The target was a DksA C4-type domain-containing protein from Streptomyces, possibly a single domain of it: MSDMPSHLDLLRFLERVQLQQLDQTRRWIAAEEARQAEIAARQPPPPPPDWVITAGRGPALPGTAGARTVHVGGCGMAHGTSRPVTRDQALRAITVEDVPPCQYCRPDSELGVLD

The starting binder was an antibody Fv, with heavy (HC) and light (LC) chains: VH: EVQLVESGGGLVQPGGSLRLSCAASGFTSSPRRINWVRQAPGKGLEWVGEITKKGDTVTTHYAESVKGRFTISRDDSKNSLYLQMNSLKTEDTAVYYCARIIRIRLPSGSIIYIVGPWGQGTTVTVSS VL: DIVMTQTPLSLSVTPGQPASISCKSSQSLVDSDGNTFLNWVLQKPGQSPQRLIYEGSNRYSGVPDRFSGSGSGTDFTLKISRVEAEDVGVYYCMQLFGLPTFGQGTKLEIK

Here is the predicted structure of the unmutated complex.
């Protein structure tokens, strides 16, 4: 009769089993995360946006904006802060807002600006 | 950013000559299509002519009122355009503006036109 | 040449009230792809012309949204939803379908 485990002993045993199960589940999660990361690393990077507008190198003083330039997405000359824009936004920036196009990637030619 | 500045206006007698200048700054390259527009005192805007450059080919067009008397030219080394006015008449008295017109080829293949910034103008007075 | 006819030629408006300017062309300014070759230009007193509207309905940079353009074919309208003192000047329609031509101008004044 007195050689039976106490209720407390049974609860402590159950806790140990549940912690072991949790640890195994965590190990399975980590293995699956590593497998998904390996698969993602084999995929090509997402394509750049079609068009970006950058602030140039920026002003020397905080709080002032640098000159803007329009680039084709992926242009190697698109340094600094850039934001993706639509085709219409890029075209309006060059033609309506008088933002200069990049001389290297020539977004003006790609957008159909003839003059 | 982008700026056109007209100059060369003044007082001239009928039959005289005068050359106006349009200086362009802030452009990535010399403007390829520039138009001259004038405004006689108390009157509306009147198109005078245009100069375009495509490759090495330069083309000009003129309003009938000035054809044969006015010549538009360009000097890309100075980033400037000129309006040579000969055989001036009192009717040519006006403020003269230069303005850029921009052609855009749409994906459909059609071409649309947008007006660029206007210059500040220069005054020509033709009077005896 | 394409003739551009503006109405009215003069308009006197109480501040805060709307204004409407009509421009009619002697031939269609709309091509087969639906592109509209109409511009609106404002000349404030003592100043050079400034761009307002391109391609019938699109505002240039810095133009307040109280300005709107509409119309098609040969009939075009510039509307100002609430006229302000700074809107005083002469408004021109301008076509670029052929060699450029202008309407006669509409002088906007404040009552």
């Amino acid at each position: 009769m007195s050689d039976m485990p106490s209720h407390l002993d049974l609860l402590r045993f159950l806790e140990r089993v549940q912690l072991q199960q949790l640890d195994q589940t965590r190990r399975w999660i980590a293995a699956e995360e590593a497998r998904q990361a390996e698969i993602a690393a084999r995929q090509p990077p997402p394509p750049p946006p079609d068009w970006v507008i950058t602030a140039g190198r920026g002003p020397a003083l905080p709080g002032t904006a640098g000159a803007r330039t329009v680039h084709v997405g992926g242009c190697g000359m698109a340094h600094g802060t850039s934001r993706p824009v639509t085709r219409d936004q890029a075209l309006r920036a060059i033609t309506v807002e008088d933002v200069p196009p990049c001389q290297y990637c020539r977004p003006d030619s790609e957008l159909g600006v003839l003059d | 950013e982008v700026q056109l500045v007209e100059s060369g206006g003044g007082l001239v007698q009928p039959g005289g000559s005068l050359r106006l200048s349009c200086a362009a700054s802030g452009f990535t390259s010399s403007p390829r299509r520039i138009n001259w527009v004038r405004q006689a005192p108390g009157k509306g805007l009147e198109w005078v002519g245009e100069i375009t450059k495509k490759g090495d080919t330069v083309t000009t067009h003129y309003a009938e009122s000035v054809k044969g008397r006015f010549t538009i030219s360009r000097d890309d080394s100075k980033n400037s355009l000129y309006l040579q006015m000969n055989s001036l008449k009192t009717e040519d008295t006006a403020v003269y503006y230069c303005a850029r017109i921009i052609r855009i080829r749409l994906p459909s293949g059609s071409i649309i036109y947008i007006v660029g910034p206007w210059g500040q103008g220069t005054t020509v007075t033709v009077s005896s | 040449d394409i003739v551009m006819t503006q109405t009215p030629l003069s308009l006197s408006v109480t501040p805060g009230q709307p204004a409407s300017i009509s421009c009619k062309s002697s031939q269609s300014l709309v091509d087969s792809d639906g592109n509209t070759f109409l511009n609106w230009v404002l000349q404030k007193p003592g100043q050079s012309p400034q761009r307002l509207i391109y391609e019938g309905s699109n505002r240039y940079s810095g133009v307040p949204d109280r300005f709107s353009g509409s119309g098609s074919g040969t009939d075009f309208t510039l509307k100002i939803s609430r006229v302000e003192a700074e809107d005083v000047g002469v408004y021109y329609c301008m076509q670029l379908f052929g060699l450029p031509t202008f309407g006669q101008g509409t002088k906007l004044e404040i009552k």

The site combined helical target residues, including Arg87, Leu91, Arg92, Thr95 and Val96, with loop stretches at Glu97–Gln103 and Gly112–Asp115. Binder residues carry HC or LC, and numbering is sequential along each chain. All structures, and all gains or losses in binding, were computed rather than measured.

The first variant combined HC T28V in CDR-H1 with HC I104Y and R105D in CDR-H3. The starting design had no reliable placement on the target, so the old contacts were unknown. With these mutations applied, binding was predicted to go down. The variant could not be placed reliably either, leaving the loss unexplained, and the start remained the working design.

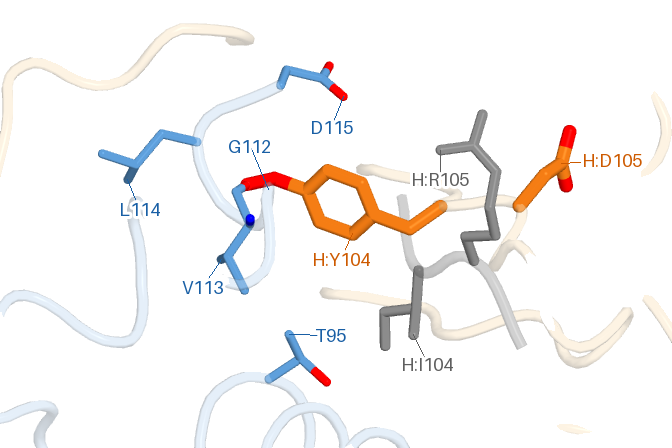
HC I104Y and R105D near target Thr95 and Gly112–Asp115, with the old binder laid onto the new pose, old side chains gray, new ones orange and target residues blue. These views use one predicted model apiece and draw its polar contacts as dashes; the text goes by what most predictions agree on, which may be fewer bonds.

Next came HC R33S, HC I111L and LC R59K, again without known contacts. Predicted binding after these mutations was about unchanged. The pose stayed uncertain, and none was kept.

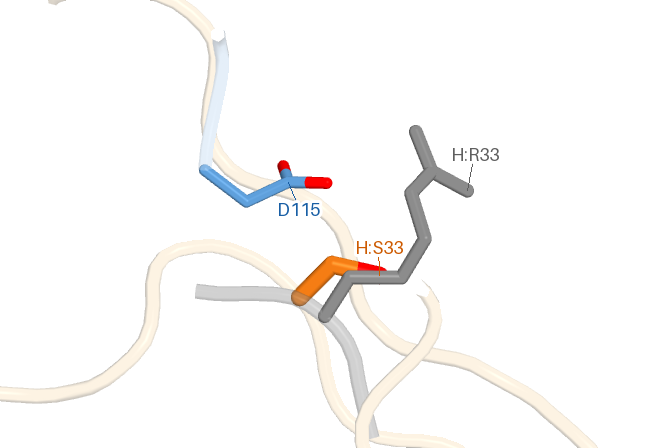
HC R33S beside target Asp115.

HC R32Q removed a CDR-H1 charge that had no assignable partner. This variant was expected to stay level with the working design. It too lacked a settled pose and was set aside.

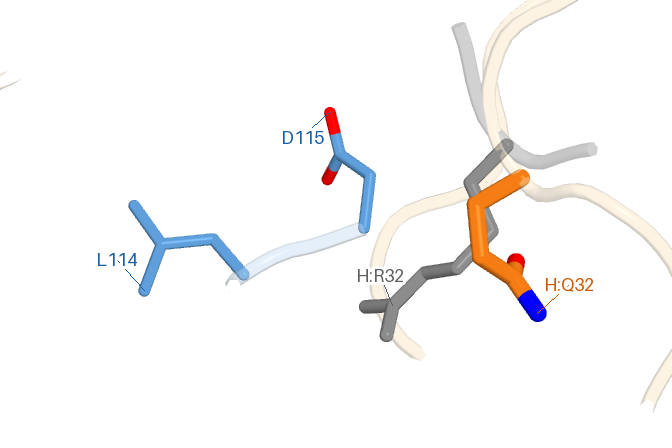
HC R32Q with target Leu114 and Asp115.

HC R103G stripped a long, charged side chain, its contacts also unknown, from CDR-H3. Checked in silico, it looked like a large upgrade and became the working design. The binder now took a defined pose, with a main-chain hydrogen bond between HC Gly103 and target Leu114. Arginine had probably kept the two backbones from approaching.

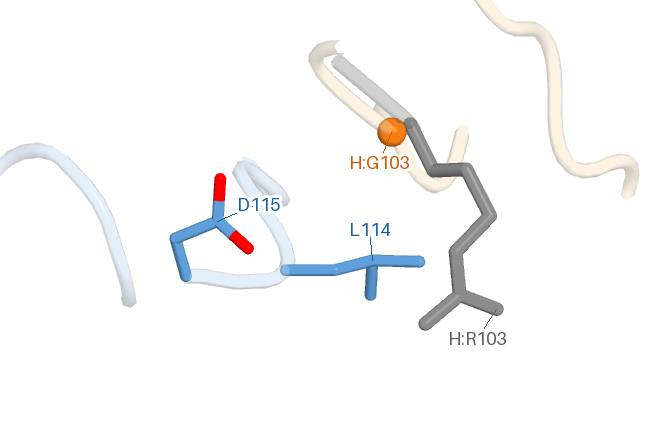
HC R103G with target Leu114 and Asp115.

LC S61M lengthened a CDR-L2 serine that grazed target Val96 and Glu97. With methionine there, predicted binding went down, so serine stayed. LC Met61 did rest against Glu97, but covering a carboxylate with a greasy side chain may have cost more than the contact returned.

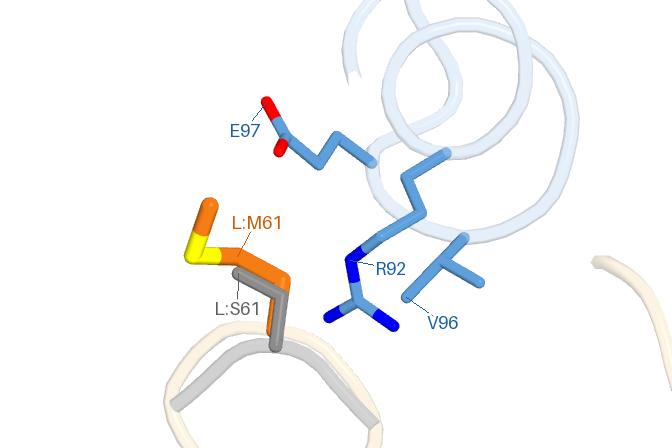
LC S61M near target Arg92, Val96 and Glu97.

HC V115L altered a CDR-H3 residue with no persistent target contact. Computed binding afterward was improved, and the mutation was carried forward. Leucine made no lasting contact either, so the effect was presumably indirect, perhaps through support of the loop's conformation.

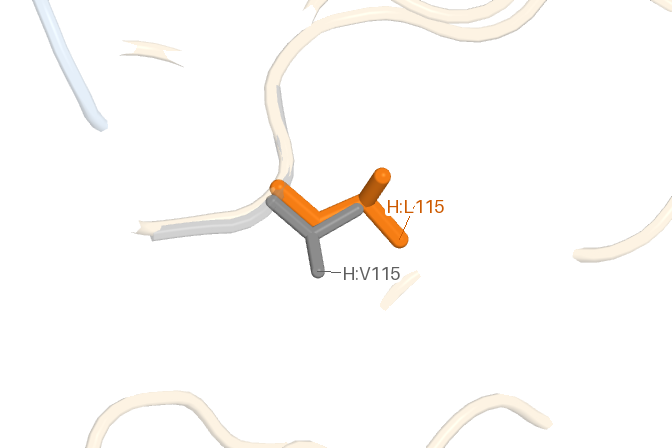
HC V115L, with no target residue near enough to draw.

HC R32Q was then tried in this background, where the arginine lay against target Leu114 and Asp115 and made a backbone hydrogen bond to the latter. Binding was expected to stay level, and the mutation was not kept. Glutamine preserved the packing without the bond, suggesting that the bond mattered little.

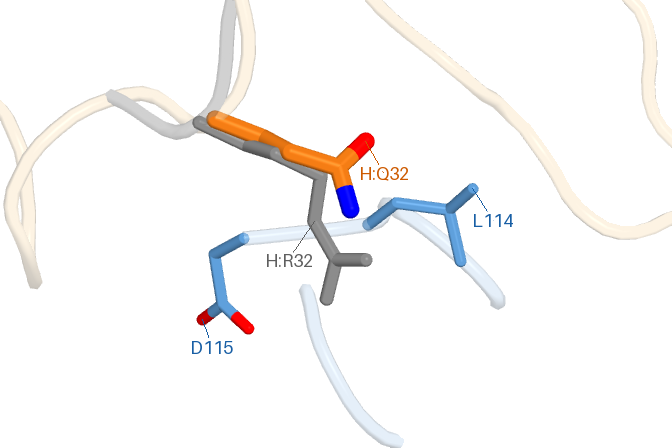
HC R32Q alongside target Leu114 and Asp115.

LC Y54G removed a framework tyrosine that hydrogen-bonded to target Arg92 and leaned on Val96. In silico this looked like a severe downgrade, and tyrosine was retained. The binder no longer had a dependable pose, consistent with the ring and its hydroxyl anchoring the light chain on the helix.

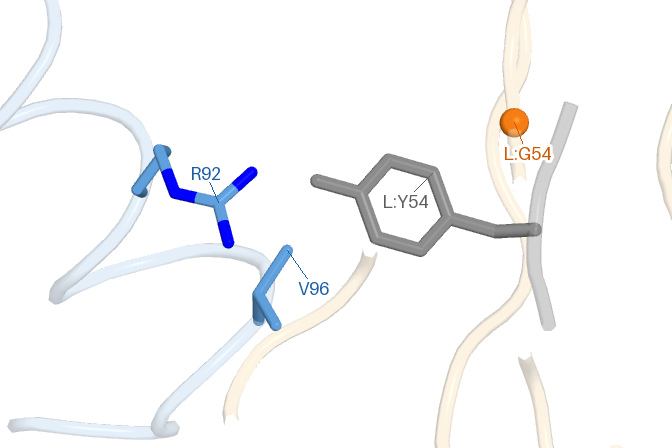
LC Y54G with target Arg92 and Val96.

LC Y60F took only the hydroxyl from another tyrosine resting on target Val96. With this mutation, binding was predicted to fall, and it was dropped. Phenylalanine still met Val96, but HC Ile114 lost its contact with target Thr95. The hydroxyl may have helped position the neighboring parts of the interface.

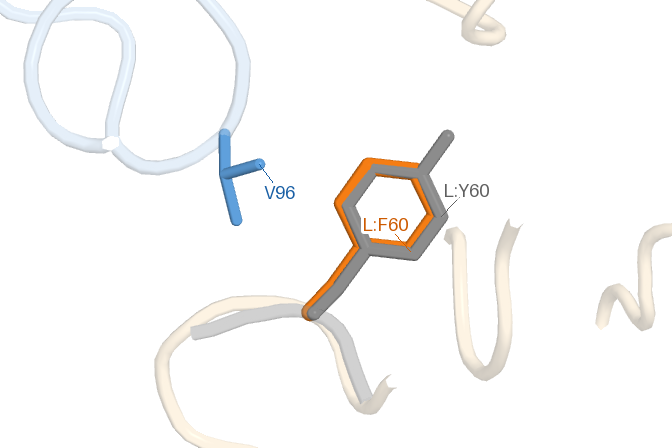
LC Y60F beside target Val96.

The same LC Y60F was next combined with HC P107E and S108D. The proline had only brushed target Arg87, and the serine had no regular partner. Predicted binding was roughly unchanged, so the working design stood. HC Glu107 still only brushed Arg87, HC Asp108 found no partner, and LC Phe60 stayed on Val96. The HC Ile114 contact disappeared again, as did a backbone hydrogen bond from LC Arg59 to target Arg92. The acidic pair may have offset the cost of phenylalanine, though the contacts did not show how.

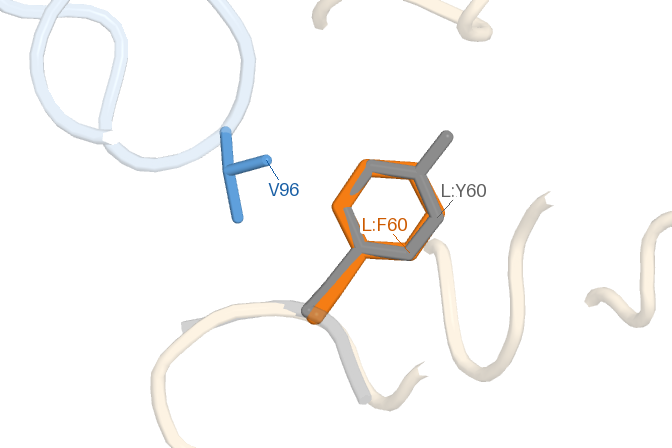
LC Y60F in the combined variant, with target Val96.

HC P117Y replaced a proline at the end of CDR-H3 that sat against target Asp98. Binding was expected to decrease sharply relative to the working design, and proline stayed. Despite its size, tyrosine scarcely reached Asp98. Proline's compact, rigid ring probably both fitted the space and shaped the loop's base.

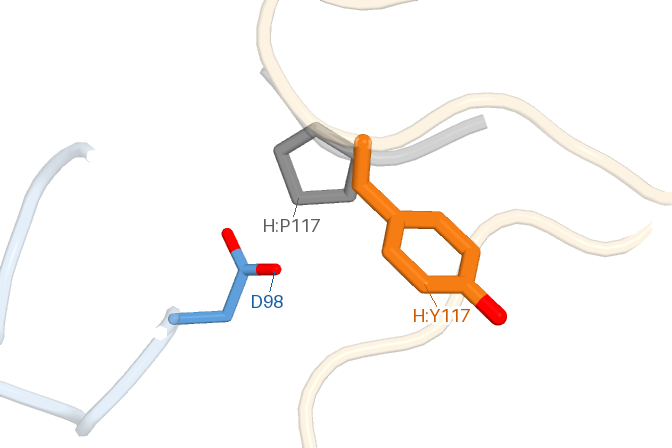
HC P117Y beside target Asp98.

LC Y60I exchanged the aromatic ring on target Val96 for a branched aliphatic side chain. Computationally it looked like a major downgrade and was discarded. Isoleucine still touched Val96, and LC Arg51 even gained a hydrogen bond to that residue's backbone, so the contacts did not explain the loss. Taken with phenylalanine, the result suggested that both the flat ring and its hydroxyl were useful.

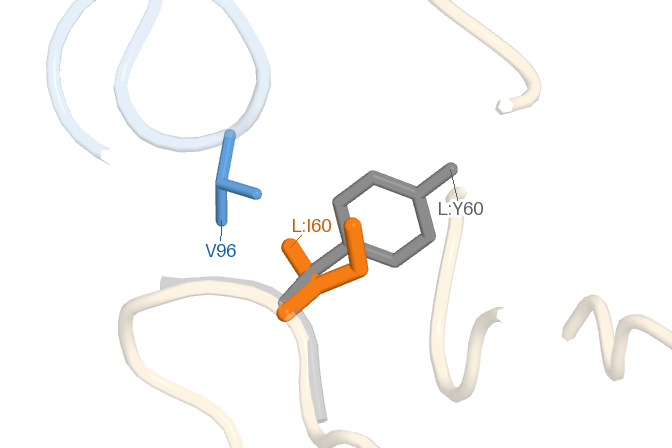
LC Y60I beside target Val96.

HC R32L put a hydrophobic residue in place of the arginine on target Leu114 and Asp115. With leucine, predicted binding stayed flat, and it was not adopted. Like glutamine, it kept the packing and lost the hydrogen bond, implying little need for charge here.

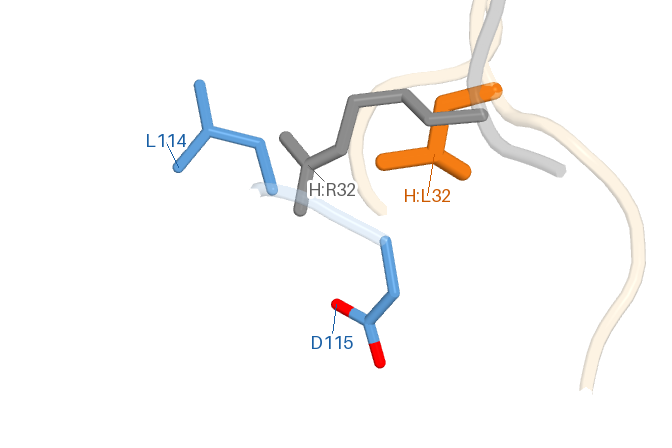
HC R32L with target Leu114 and Asp115.

HC G103Y added a large ring to the glycine whose backbone paired with target Leu114. Modelled binding afterward was greatly reduced, and glycine remained. Tyrosine kept the bond and added packing against Leu114, while HC Arg32 gained a hydrogen bond to the Leu114 backbone. However, HC Ile114 came away from target Thr95. As with arginine at this position, bulk may have prevented the loop from seating properly.

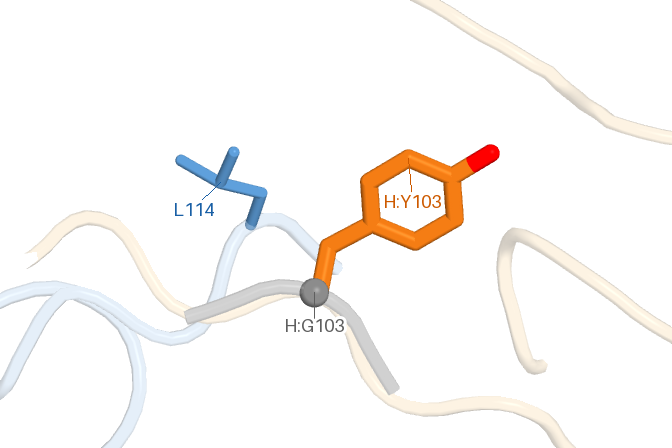
HC G103Y beside target Leu114.

Another variant combined HC R32W, G103V and I114R. The old residues had respectively contacted target Leu114 and Asp115, paired with the Leu114 backbone, and rested on Thr95. Binding was expected to increase, and this became the working design. HC Val103 kept the backbone bond while packing against Leu114, and HC Arg114 both touched and hydrogen-bonded to Thr95. HC Trp32 only skimmed Asp115. Elsewhere, HC Pro107 settled onto target Arg87 and HC Ile111 left Leu114. Valine may have been small enough to fit, and arginine may have suited the threonine hydroxyl, but no mutation's share was isolated.

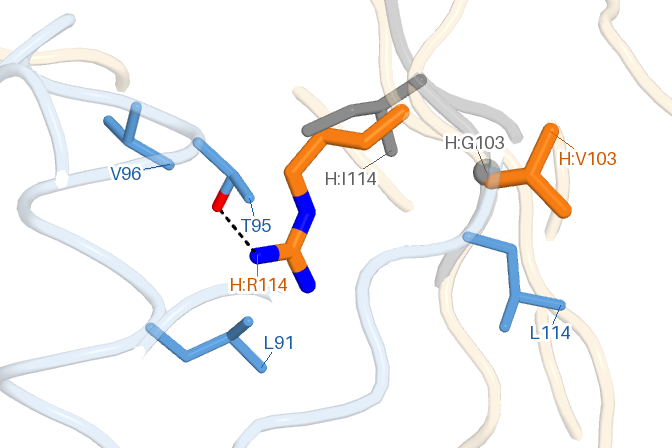
HC G103V and I114R among target Leu91, Thr95, Val96 and Leu114.

HC W32R, I102R and P107E then changed the tryptophan skimming target Asp115, an isoleucine on Thr95 and the proline on Arg87. In silico the set looked like a downgrade and was not kept. New polar contacts did form: HC Arg102 and Arg100 made salt bridges with target Asp115, and HC Glu107 made one with Arg87. HC Arg32, Arg102 and Ser29 hydrogen-bonded to the target backbone at Leu114, Ile94 and Asp115, respectively. Against that, HC Val2 lost its backbone bond and packing with target Asp98, and HC positions 102 and 114 no longer packed against Thr95. The new pairs, which must shed water to form, probably did not repay those losses.

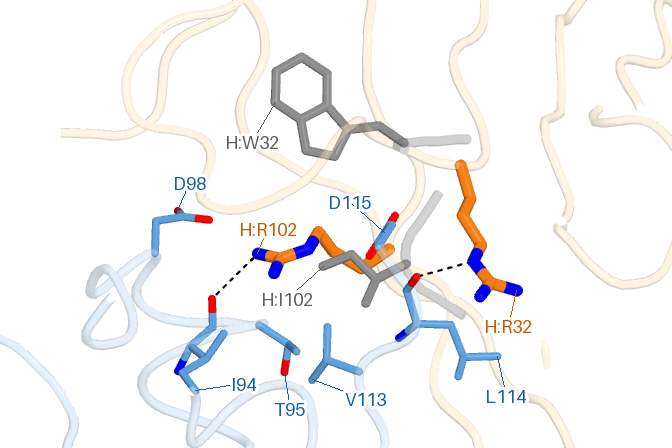
HC I102R and W32R near target Ile94, Thr95, Asp98 and Val113–Asp115.

HC T28S removed a methyl group from a threonine that lay against target Pro101 and Gln103 and hydrogen-bonded to Asp108. With serine, binding was predicted to stay flat, and threonine was retained. The packing survived without the hydrogen bond, which apparently contributed little.

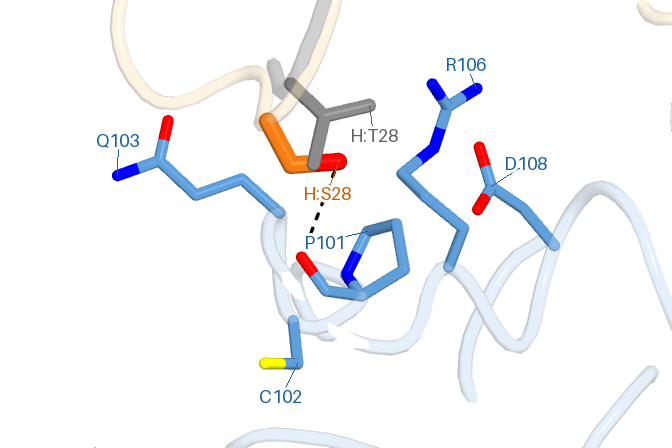
HC T28S near target Pro101, Gln103 and Asp108.

The best design overall carried HC R32W, R103V (by way of glycine), I114R and V115L. It was predicted to bind far better than the start, with moderate confidence in the modelled interface. Its sequence was: VH: EVQLVESGGGLVQPGGSLRLSCAASGFTSSPWRINWVRQAPGKGLEWVGEITKKGDTVTTHYAESVKGRFTISRDDSKNSLYLQMNSLKTEDTAVYYCARIIVIRLPSGSIIYRLGPWGQGTTVTVSS VL: DIVMTQTPLSLSVTPGQPASISCKSSQSLVDSDGNTFLNWVLQKPGQSPQRLIYEGSNRYSGVPDRFSGSGSGTDFTLKISRVEAEDVGVYYCMQLFGLPTFGQGTKLEIK

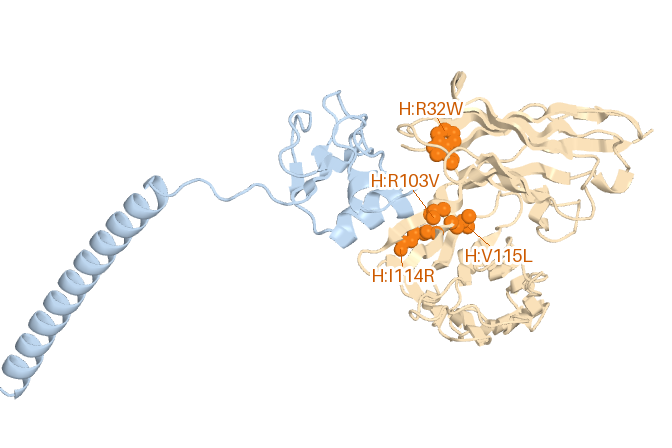
The whole final complex, with the target pale blue, the binder pale orange and side chains that differ from the start as orange spheres.

For this target, the predictions favored a CDR-H3 that paired backbones with the C-terminal loop, HC Val103 with target Leu114 and HC Arg105 with Gly112. That went with a small residue at HC 103, glycine or, in combination, valine. On the helix, hydrophobic HC Ile102 and Ile104 together covered target Thr95 and Leu91, HC Arg114 hydrogen-bonded to Thr95, and HC Pro107 met Arg87. Leucine was preferred to valine at HC 115, outside the direct contacts.

Around target Val96, the predictions favored tyrosines at LC 54 and 60. The adjoining acidic loop took compact partners, LC Ser61 on Glu97 and HC Pro117 and Val2 on Asp98, with LC Arg51 supplying a salt bridge to Asp98. HC 32 tolerated varied chemistry, and HC 28 accepted threonine or serine. The changes to avoid were bulk at HC 103, HC 117 or LC 61, loss of either light-chain tyrosine, and new charge pairs gained at the expense of packing on target Thr95 and Asp98.